# Minibinder variants against an Arcobacteraceae DUF2958 protein

A phenylalanine in a loop is the most distinctive residue of this site on the target, a DUF2958 domain-containing protein from Arcobacteraceae. The starting design, a 94-residue minibinder, surrounds it with side chains from two helices.

Target sequence: MSLIPKDIVNKIPNLYETENEEEKICYVKLFLPNSNWTWYIIEIDKQDNNTCFGFVDGLDQELGYFTLRELENLKGLFGLKVELDTSFKPTKLSKIRGELENDI

Starting binder sequence: PPIFETVRHNGKPVALYKMTKKEYLRLMKEYRDSLSSEEDLEEFEENLENTRYLDEDGNIVDLDDVEDDDTIVFVLLEPDDDIEEIAEEFRKLQ

That residue is target Phe78. Elsewhere, the binder's first strand makes a backbone hydrogen bond to target Trp37, and its second strand lies against target Leu74 and Leu77. All structures here are computer models, and all effects on binding are predicted from them, not measured.

Each variant is built on and compared with the reference, the best design up to that point. Residues belong to the binder unless marked as the target's.

1. Swapping in tryptophan in place of Phe44 and serine in place of Asn47 is predicted to leave a weaker binder. Both original residues, in the second helix, rest against target Phe78, and Asn47 also hydrogen-bonds to its backbone. The variant cannot be placed reliably on the target, so it is only an inference that the larger ring crowds Phe78 or that serine is too short for the bond.

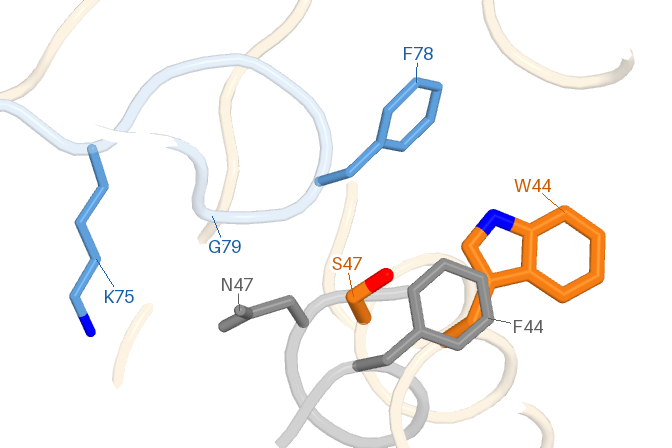
Tryptophan in place of Phe44 and serine in place of Asn47 near target Phe78, with old side chains gray, new ones orange and target residues blue. Throughout, dashed lines are the polar contacts of just the one model drawn; some don't hold up in repeat predictions, and the text doesn't count them.

2. With leucine in place of Thr6, predicted recognition of the target is about equal to that of the reference. Threonine, in the first strand, only grazes target Trp37 and Leu74, whereas leucine packs against both. Tyr17 meanwhile loses contact with target Leu32 and Ser35, which may offset the gain. The starting design remains the reference.

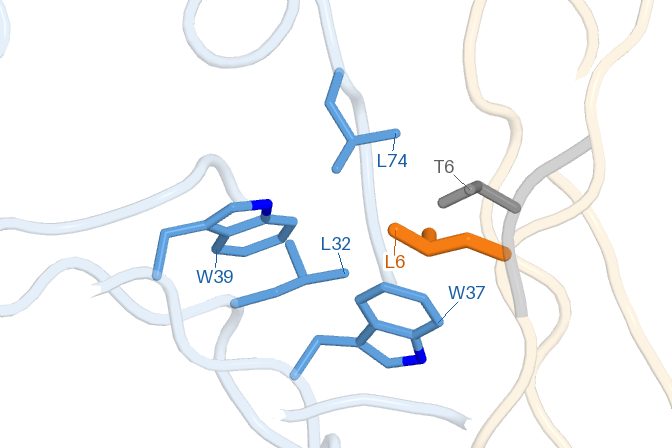
Leucine in place of Thr6, with target Trp37, Trp39 and Leu74.

3. With lysine in place of Ala15 and valine in place of Leu76, the binder's hold is expected to loosen greatly. In the reference, these strand residues touch target Leu74 and Lys75, respectively. No dependable model of the new complex emerges. A long, charged side chain may fit poorly against target Leu74, but the two replacements cannot be judged separately.

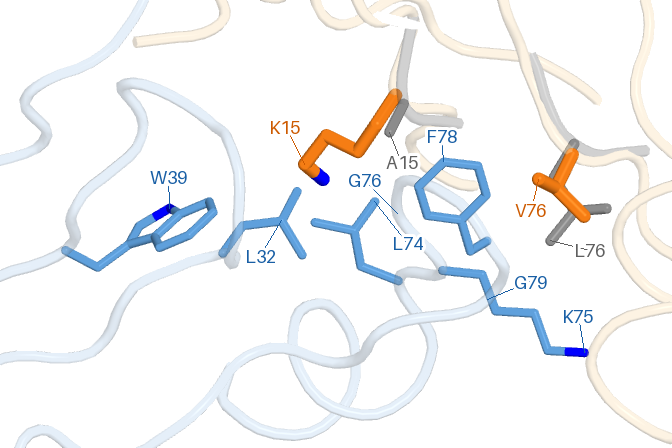
Lysine in place of Ala15 and valine in place of Leu76, overlaid on the reference pose near target Leu74 and Lys75.

4. Tryptophan in place of Leu27 and isoleucine in place of Met28, set against the reference, give the reference a large predicted advantage. Both original side chains reach from the first helix to target Phe78, and Leu27 also meets target Leu77. How the variant sits is uncertain, though a bulky ring and a side chain branched near the backbone could each distort this pocket.

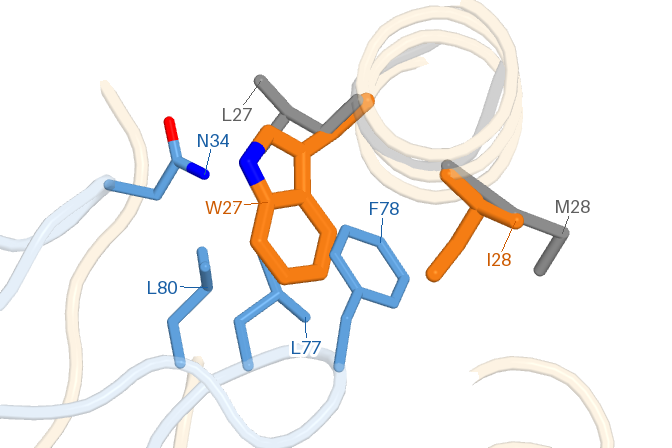
Tryptophan in place of Leu27 and isoleucine in place of Met28, overlaid on the reference pose near target Leu77 and Phe78.

5. Putting alanine in place of Phe4 is predicted to make a much stronger binder. The ring, on the first strand, lies against target Leu32, Ser35 and Trp37. Alanine gives up that packing but keeps the backbone hydrogen bond to target Trp37 and adds one to target Asn36. Ile3 now meets target Asn36, and Thr6 meets target Trp37, suggesting that a small side chain lets the strand settle closer. This variant becomes the reference.

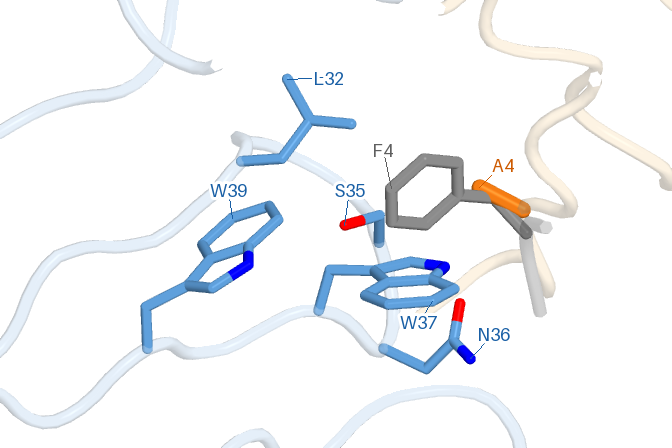
Alanine in place of Phe4, with target Leu32, Ser35, Asn36 and Trp37.

6. In the variant with alanine in place of Pro1 and glutamine in place of Tyr17, modelled recognition is far poorer than in the reference. Tyr17, on the second strand, spans two target loops and hydrogen-bonds to the backbone of target Pro33 and Leu77. Glutamine keeps only the contacts with target Leu32 and Ser35. The binder shifts, and its first residue moves from target Ser35 to target Tyr65. Losing a hydrophobic bridge between the loops is a plausible cause, though it is not isolated here.

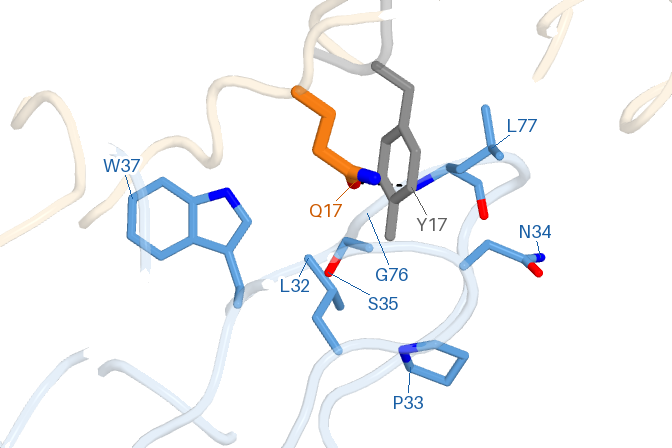
Glutamine in place of Tyr17, with target Leu32, Pro33, Ser35 and Leu77.

7. With aspartate in place of Ile3, the computed hold on the target loosens sharply. Isoleucine rests on target Asn36, which aspartate scarcely reaches, and Glu5 loses its contact with target Leu59. Aspartate is charged and a poor strand former, so it may unsettle the stretch that bonds to the target's backbone.

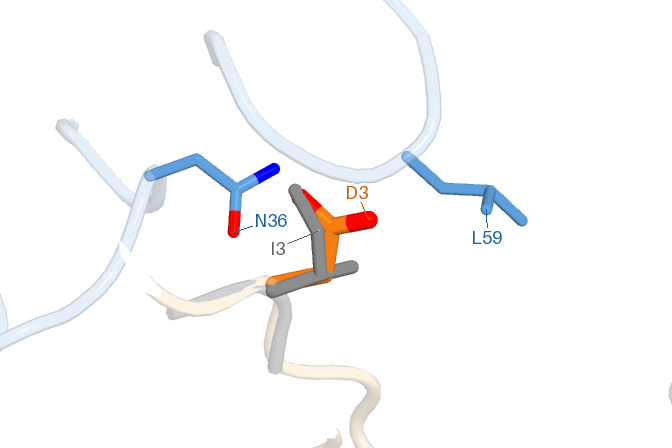
Aspartate in place of Ile3, with target Asn36 and Leu59.

8. Leucine in place of both Thr6 and Pro13, compared with the reference, gives the variant a large predicted advantage. Thr6 touches only target Trp37, while Leu6 reaches a hydrophobic cluster of target Trp37, Trp39 and Leu74. Position 13, in the second strand, trades target Leu74 for Glu70, and Tyr17 loses its contacts with target Leu32, Pro33 and Asn34. Leu6 alone makes little difference in variant 2, so the gain may depend on Leu13, on the presence of Ala4, or on both. The two leucines are carried forward.

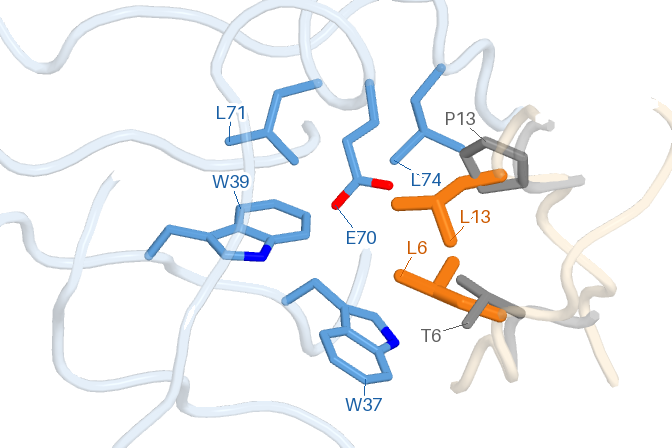
Leucine in place of Thr6 and Pro13, with target Trp37, Trp39, Glu70 and Leu74.

9. Introducing tyrosine in place of Glu5 and alanine in place of Phe74 is predicted to yield a stronger binder. Position 5 still lies on target Leu59, a nonpolar partner that probably suits a ring better than a carboxylate. Ala74, in the fourth strand, retains little of phenylalanine's contact with target Leu77. Tyr17 recovers target Leu32, Pro33 and Asn34 but leaves Ser35, while Pro2 and Ile3 lose contacts with target Asn36. Either replacement could be responsible, and both enter the reference.

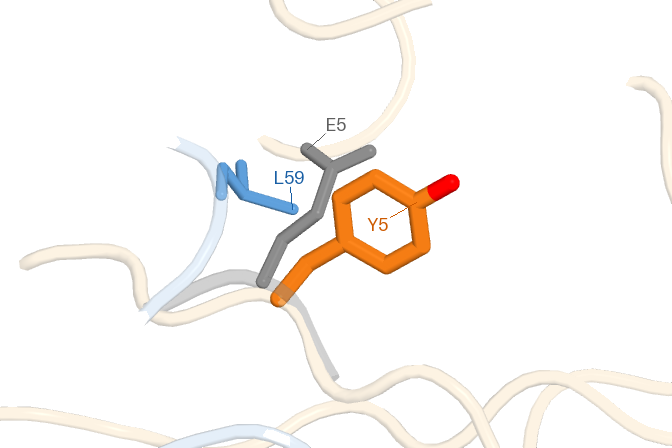
Tyrosine in place of Glu5, with target Leu59.

10. With leucine in place of Pro1 and phenylalanine in place of Leu6, predicted recognition roughly matches that of the reference. Leu1 adds target Ser35 to its position's contacts, and Phe6 adds target Leu32. Losses elsewhere, including the salt bridge from Glu78 to target Lys75, may cancel the extra packing. Neither replacement is kept.

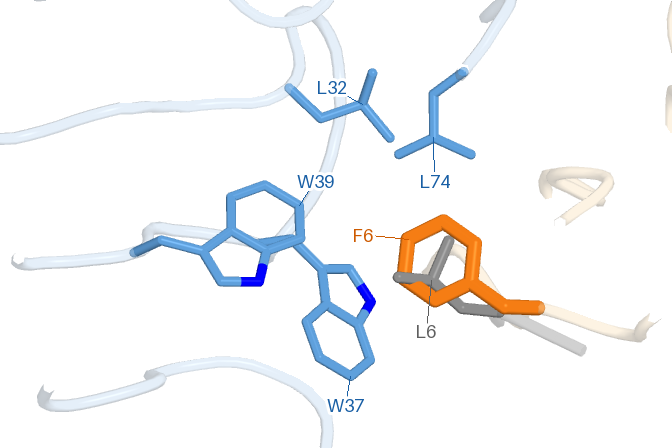
Phenylalanine in place of Leu6, with target Leu32, Trp37, Trp39 and Leu74.

11. Given glutamate in place of Leu76 and aspartate in place of Glu78, the binder's hold is expected to stay about the same. Glu76 lies against target Lys75 as leucine does, and the shorter Asp78 keeps the salt bridge to that lysine without the packing. A second acid here seems to add little, and the reference stands.

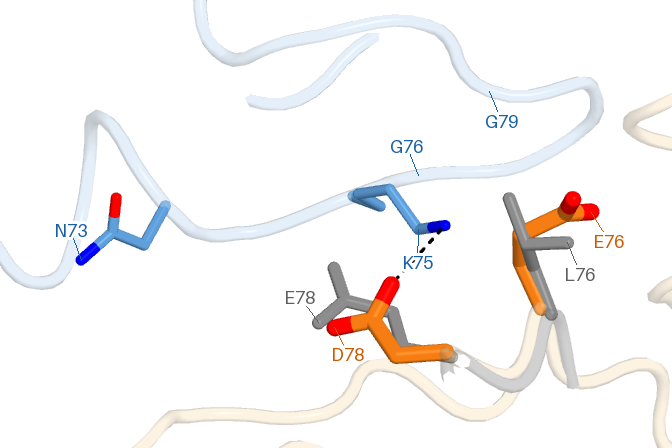
Glutamate in place of Leu76 and aspartate in place of Glu78, with target Lys75.

12. Phenylalanine in place of Tyr17, measured against the reference by prediction, is roughly a tie. Removing the hydroxyl removes the hydrogen bonds to the backbone of target Pro33 and Leu77, but the ring still sits among target Leu32, Asn34, Gly76 and Leu77 and adds Ser35. Packing appears to matter more here than those bonds. The reference keeps tyrosine.

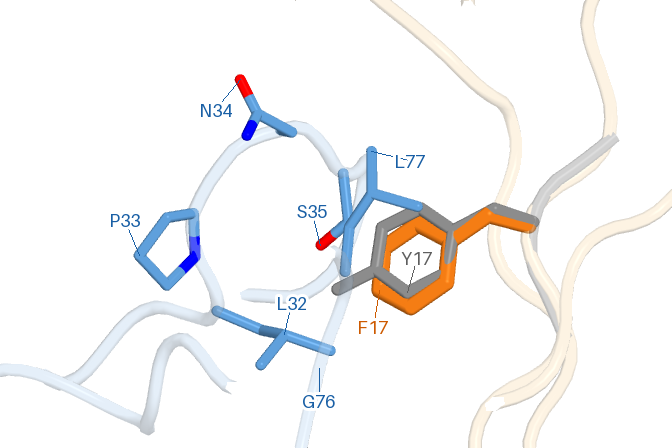
Phenylalanine in place of Tyr17, with target Leu32, Pro33, Asn34 and Leu77.

13. Swapping in leucine in place of Tyr17 and tyrosine in place of Leu76 leaves an about equally good binder in the model. Leu17 reaches only target Gly76 and Leu77. Tyr76 keeps the contact with target Lys75 and, like Asn47, gains target Gly79. A smaller hydrophobic residue may suffice at position 17, or the new contacts may compensate. The pair is not adopted.

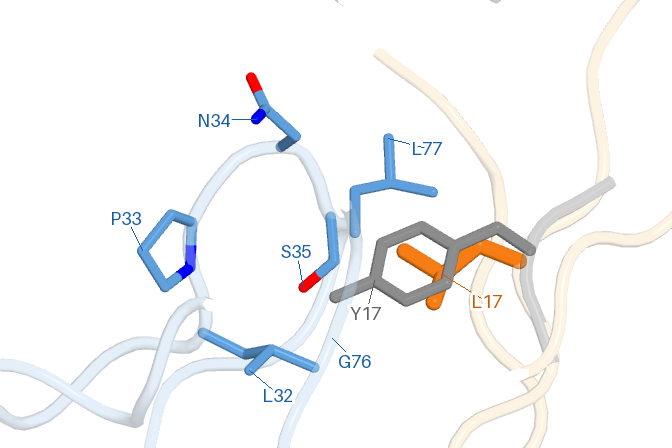
Leucine in place of Tyr17, with target Leu32, Gly76 and Leu77.

14. In the variant with tyrosine in place of Pro1 and glutamine in place of Ala4, predicted recognition is far poorer. Gln4 presses on target Ser35 and Trp37 and hydrogen-bonds to the backbone of target Asn34, but the backbone bond to target Asn36 disappears. Position 1 moves from target Asn34 to Asn36, and Tyr17 lets go of target Leu32, Pro33 and Asn34. Bulk at position 4 may push this target loop away, although Tyr1 could contribute.

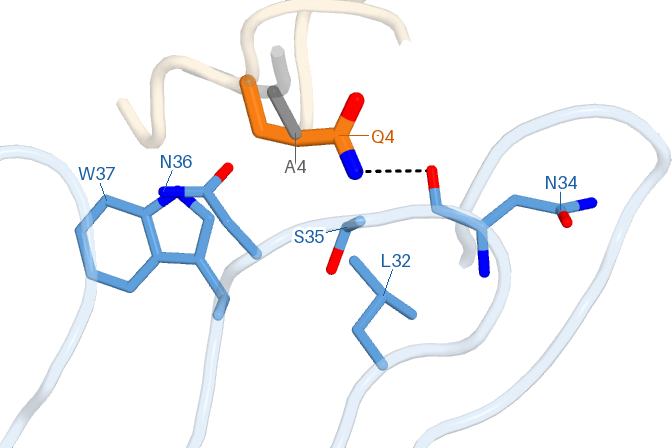
Glutamine in place of Ala4, with target Asn34, Ser35, Asn36 and Trp37.

15. With isoleucine in place of Ala4 and threonine in place of Glu78, the hold is predicted to loosen. Ile4 gains packing against target Ser35 and Trp37 but lacks the backbone bond to target Asn36, and Tyr17 loses the same contacts as in variant 14. Uncharged Thr78 also forfeits the salt bridge to target Lys75, so the cost could arise at either position.

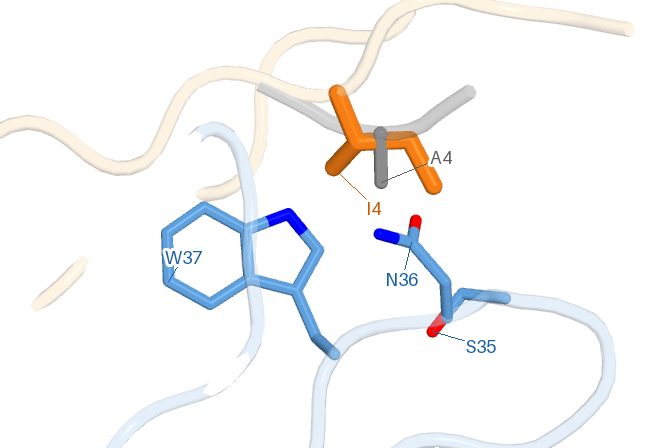
Isoleucine in place of Ala4, with target Ser35, Asn36 and Trp37.

16. Histidine in place of Ala4 and alanine in place of Met19, set against the reference, leave the reference far ahead in computed binding. His4 keeps both backbone bonds and leans on target Leu32 and Ser35, while Tyr17 again parts from target Leu32, Pro33 and Asn34. Ala19, in the second strand, lacks methionine's contact with target Leu77. Either change may matter, and the backbone bonds alone appear insufficient.

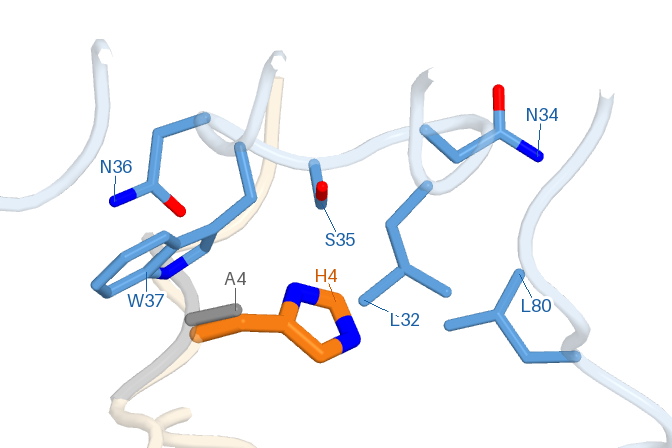
Histidine in place of Ala4, with target Leu32, Ser35, Asn36 and Trp37.

17. Putting threonine in place of Ile3 and phenylalanine in place of Ala4 is expected to make a much weaker binder. Position 3 has little target contact in either design. The ring returns to target Leu32, Ser35 and Trp37, the backbone bond to target Asn36 goes, and Leu6 no longer reaches target Trp39. This mirrors variant 5 and points to crowding at position 4, though Thr3 may play a part.

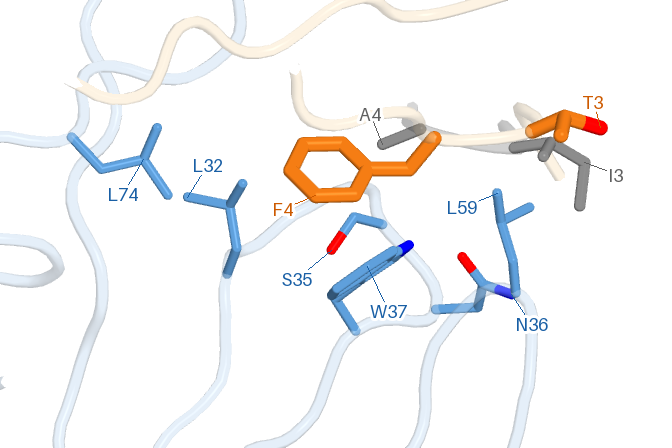
Phenylalanine in place of Ala4 and threonine in place of Ile3, with target Leu32, Asn36, Trp37 and Leu59.

18. With threonine in place of Ala4, modelled recognition is about level with the reference. Threonine touches target Ser35 and Trp37 while preserving both backbone bonds, although the contact from Met19 to target Leu77 and the salt bridge to target Lys75 are lost. The position seems to have room for a slightly larger side chain. Alanine stays in the reference.

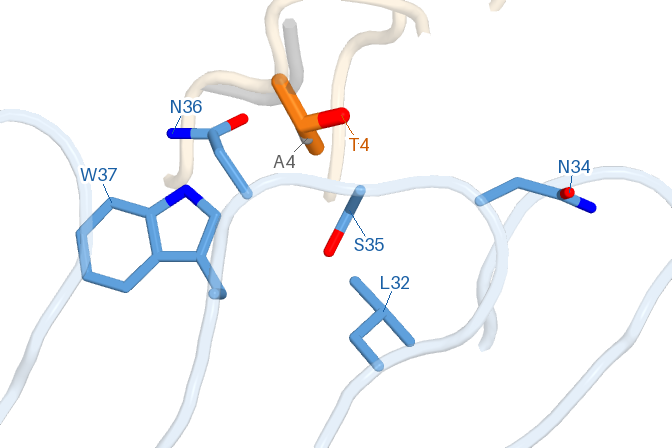
Threonine in place of Ala4, with target Ser35, Asn36 and Trp37.

19. Given phenylalanine in place of Tyr17 and glutamate in place of Ile60, the predicted hold is essentially unchanged. Phe17 keeps tyrosine's packing on both target loops without its hydrogen bonds, in line with variant 12. Position 60, in a binder loop, makes no lasting target contact with either side chain. Neither replacement is carried forward.

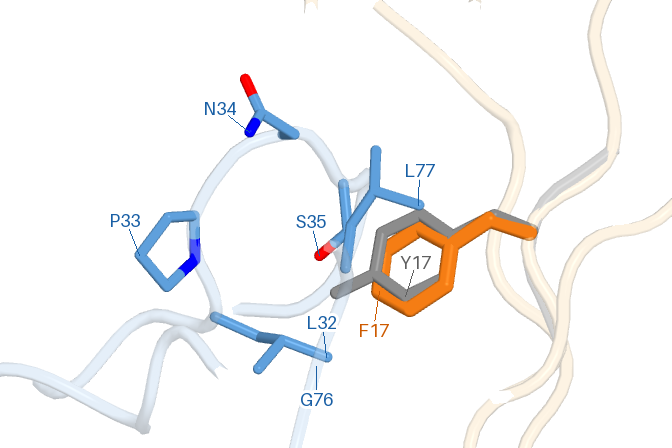
Phenylalanine in place of Tyr17, with target Leu32, Asn34, Gly76 and Leu77.

The best design overall is variant 9: PPIAYLVRHNGKLVALYKMTKKEYLRLMKEYRDSLSSEEDLEEFEENLENTRYLDEDGNIVDLDDVEDDDTIVAVLLEPDDDIEEIAEEFRKLQ

It carries alanine in place of Phe4 and Phe74, tyrosine in place of Glu5, and leucine in place of Thr6 and Pro13. Its interface is modelled with confidence, and its predicted binding is far better than that of the starting design.

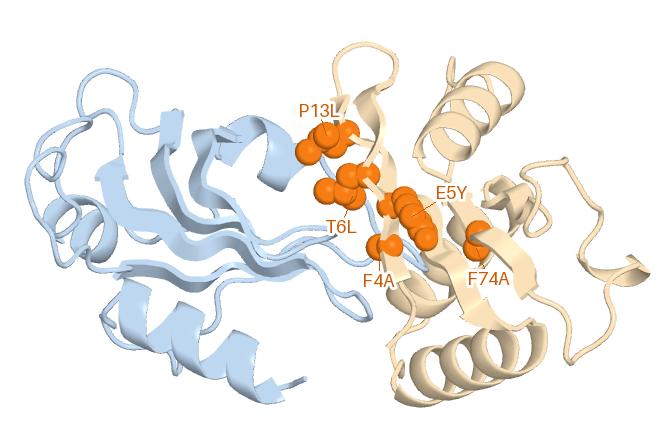
The whole final complex, with the target pale blue, the binder pale orange and side chains that differ from the start as orange spheres.

Against this target, the predictions favor a first strand whose backbone bonds to target Asn36 and Trp37, with a small residue, alanine or threonine, at position 4. They favor leucine or phenylalanine at position 6, facing target Trp37, Trp39 and Leu74. Leu6, Leu13, Tyr5 and Ala74 all enter the best design in pairs, so their individual worth is unresolved. Position 17 appears to need a hydrophobic side chain near target Leu77, with the hydroxyl optional. Around target Phe78, the best design retains the pocket of Tyr24, Leu27, Met28, Tyr31, Phe44, Asn47 and Leu48, while position 76, beside target Lys75, seems more permissive.

The predictions disfavor bulk at position 4 and aspartate at position 3. On the evidence of paired replacements only, they also argue against glutamine at position 17, lysine at position 15 and tryptophan in the pocket for target Phe78.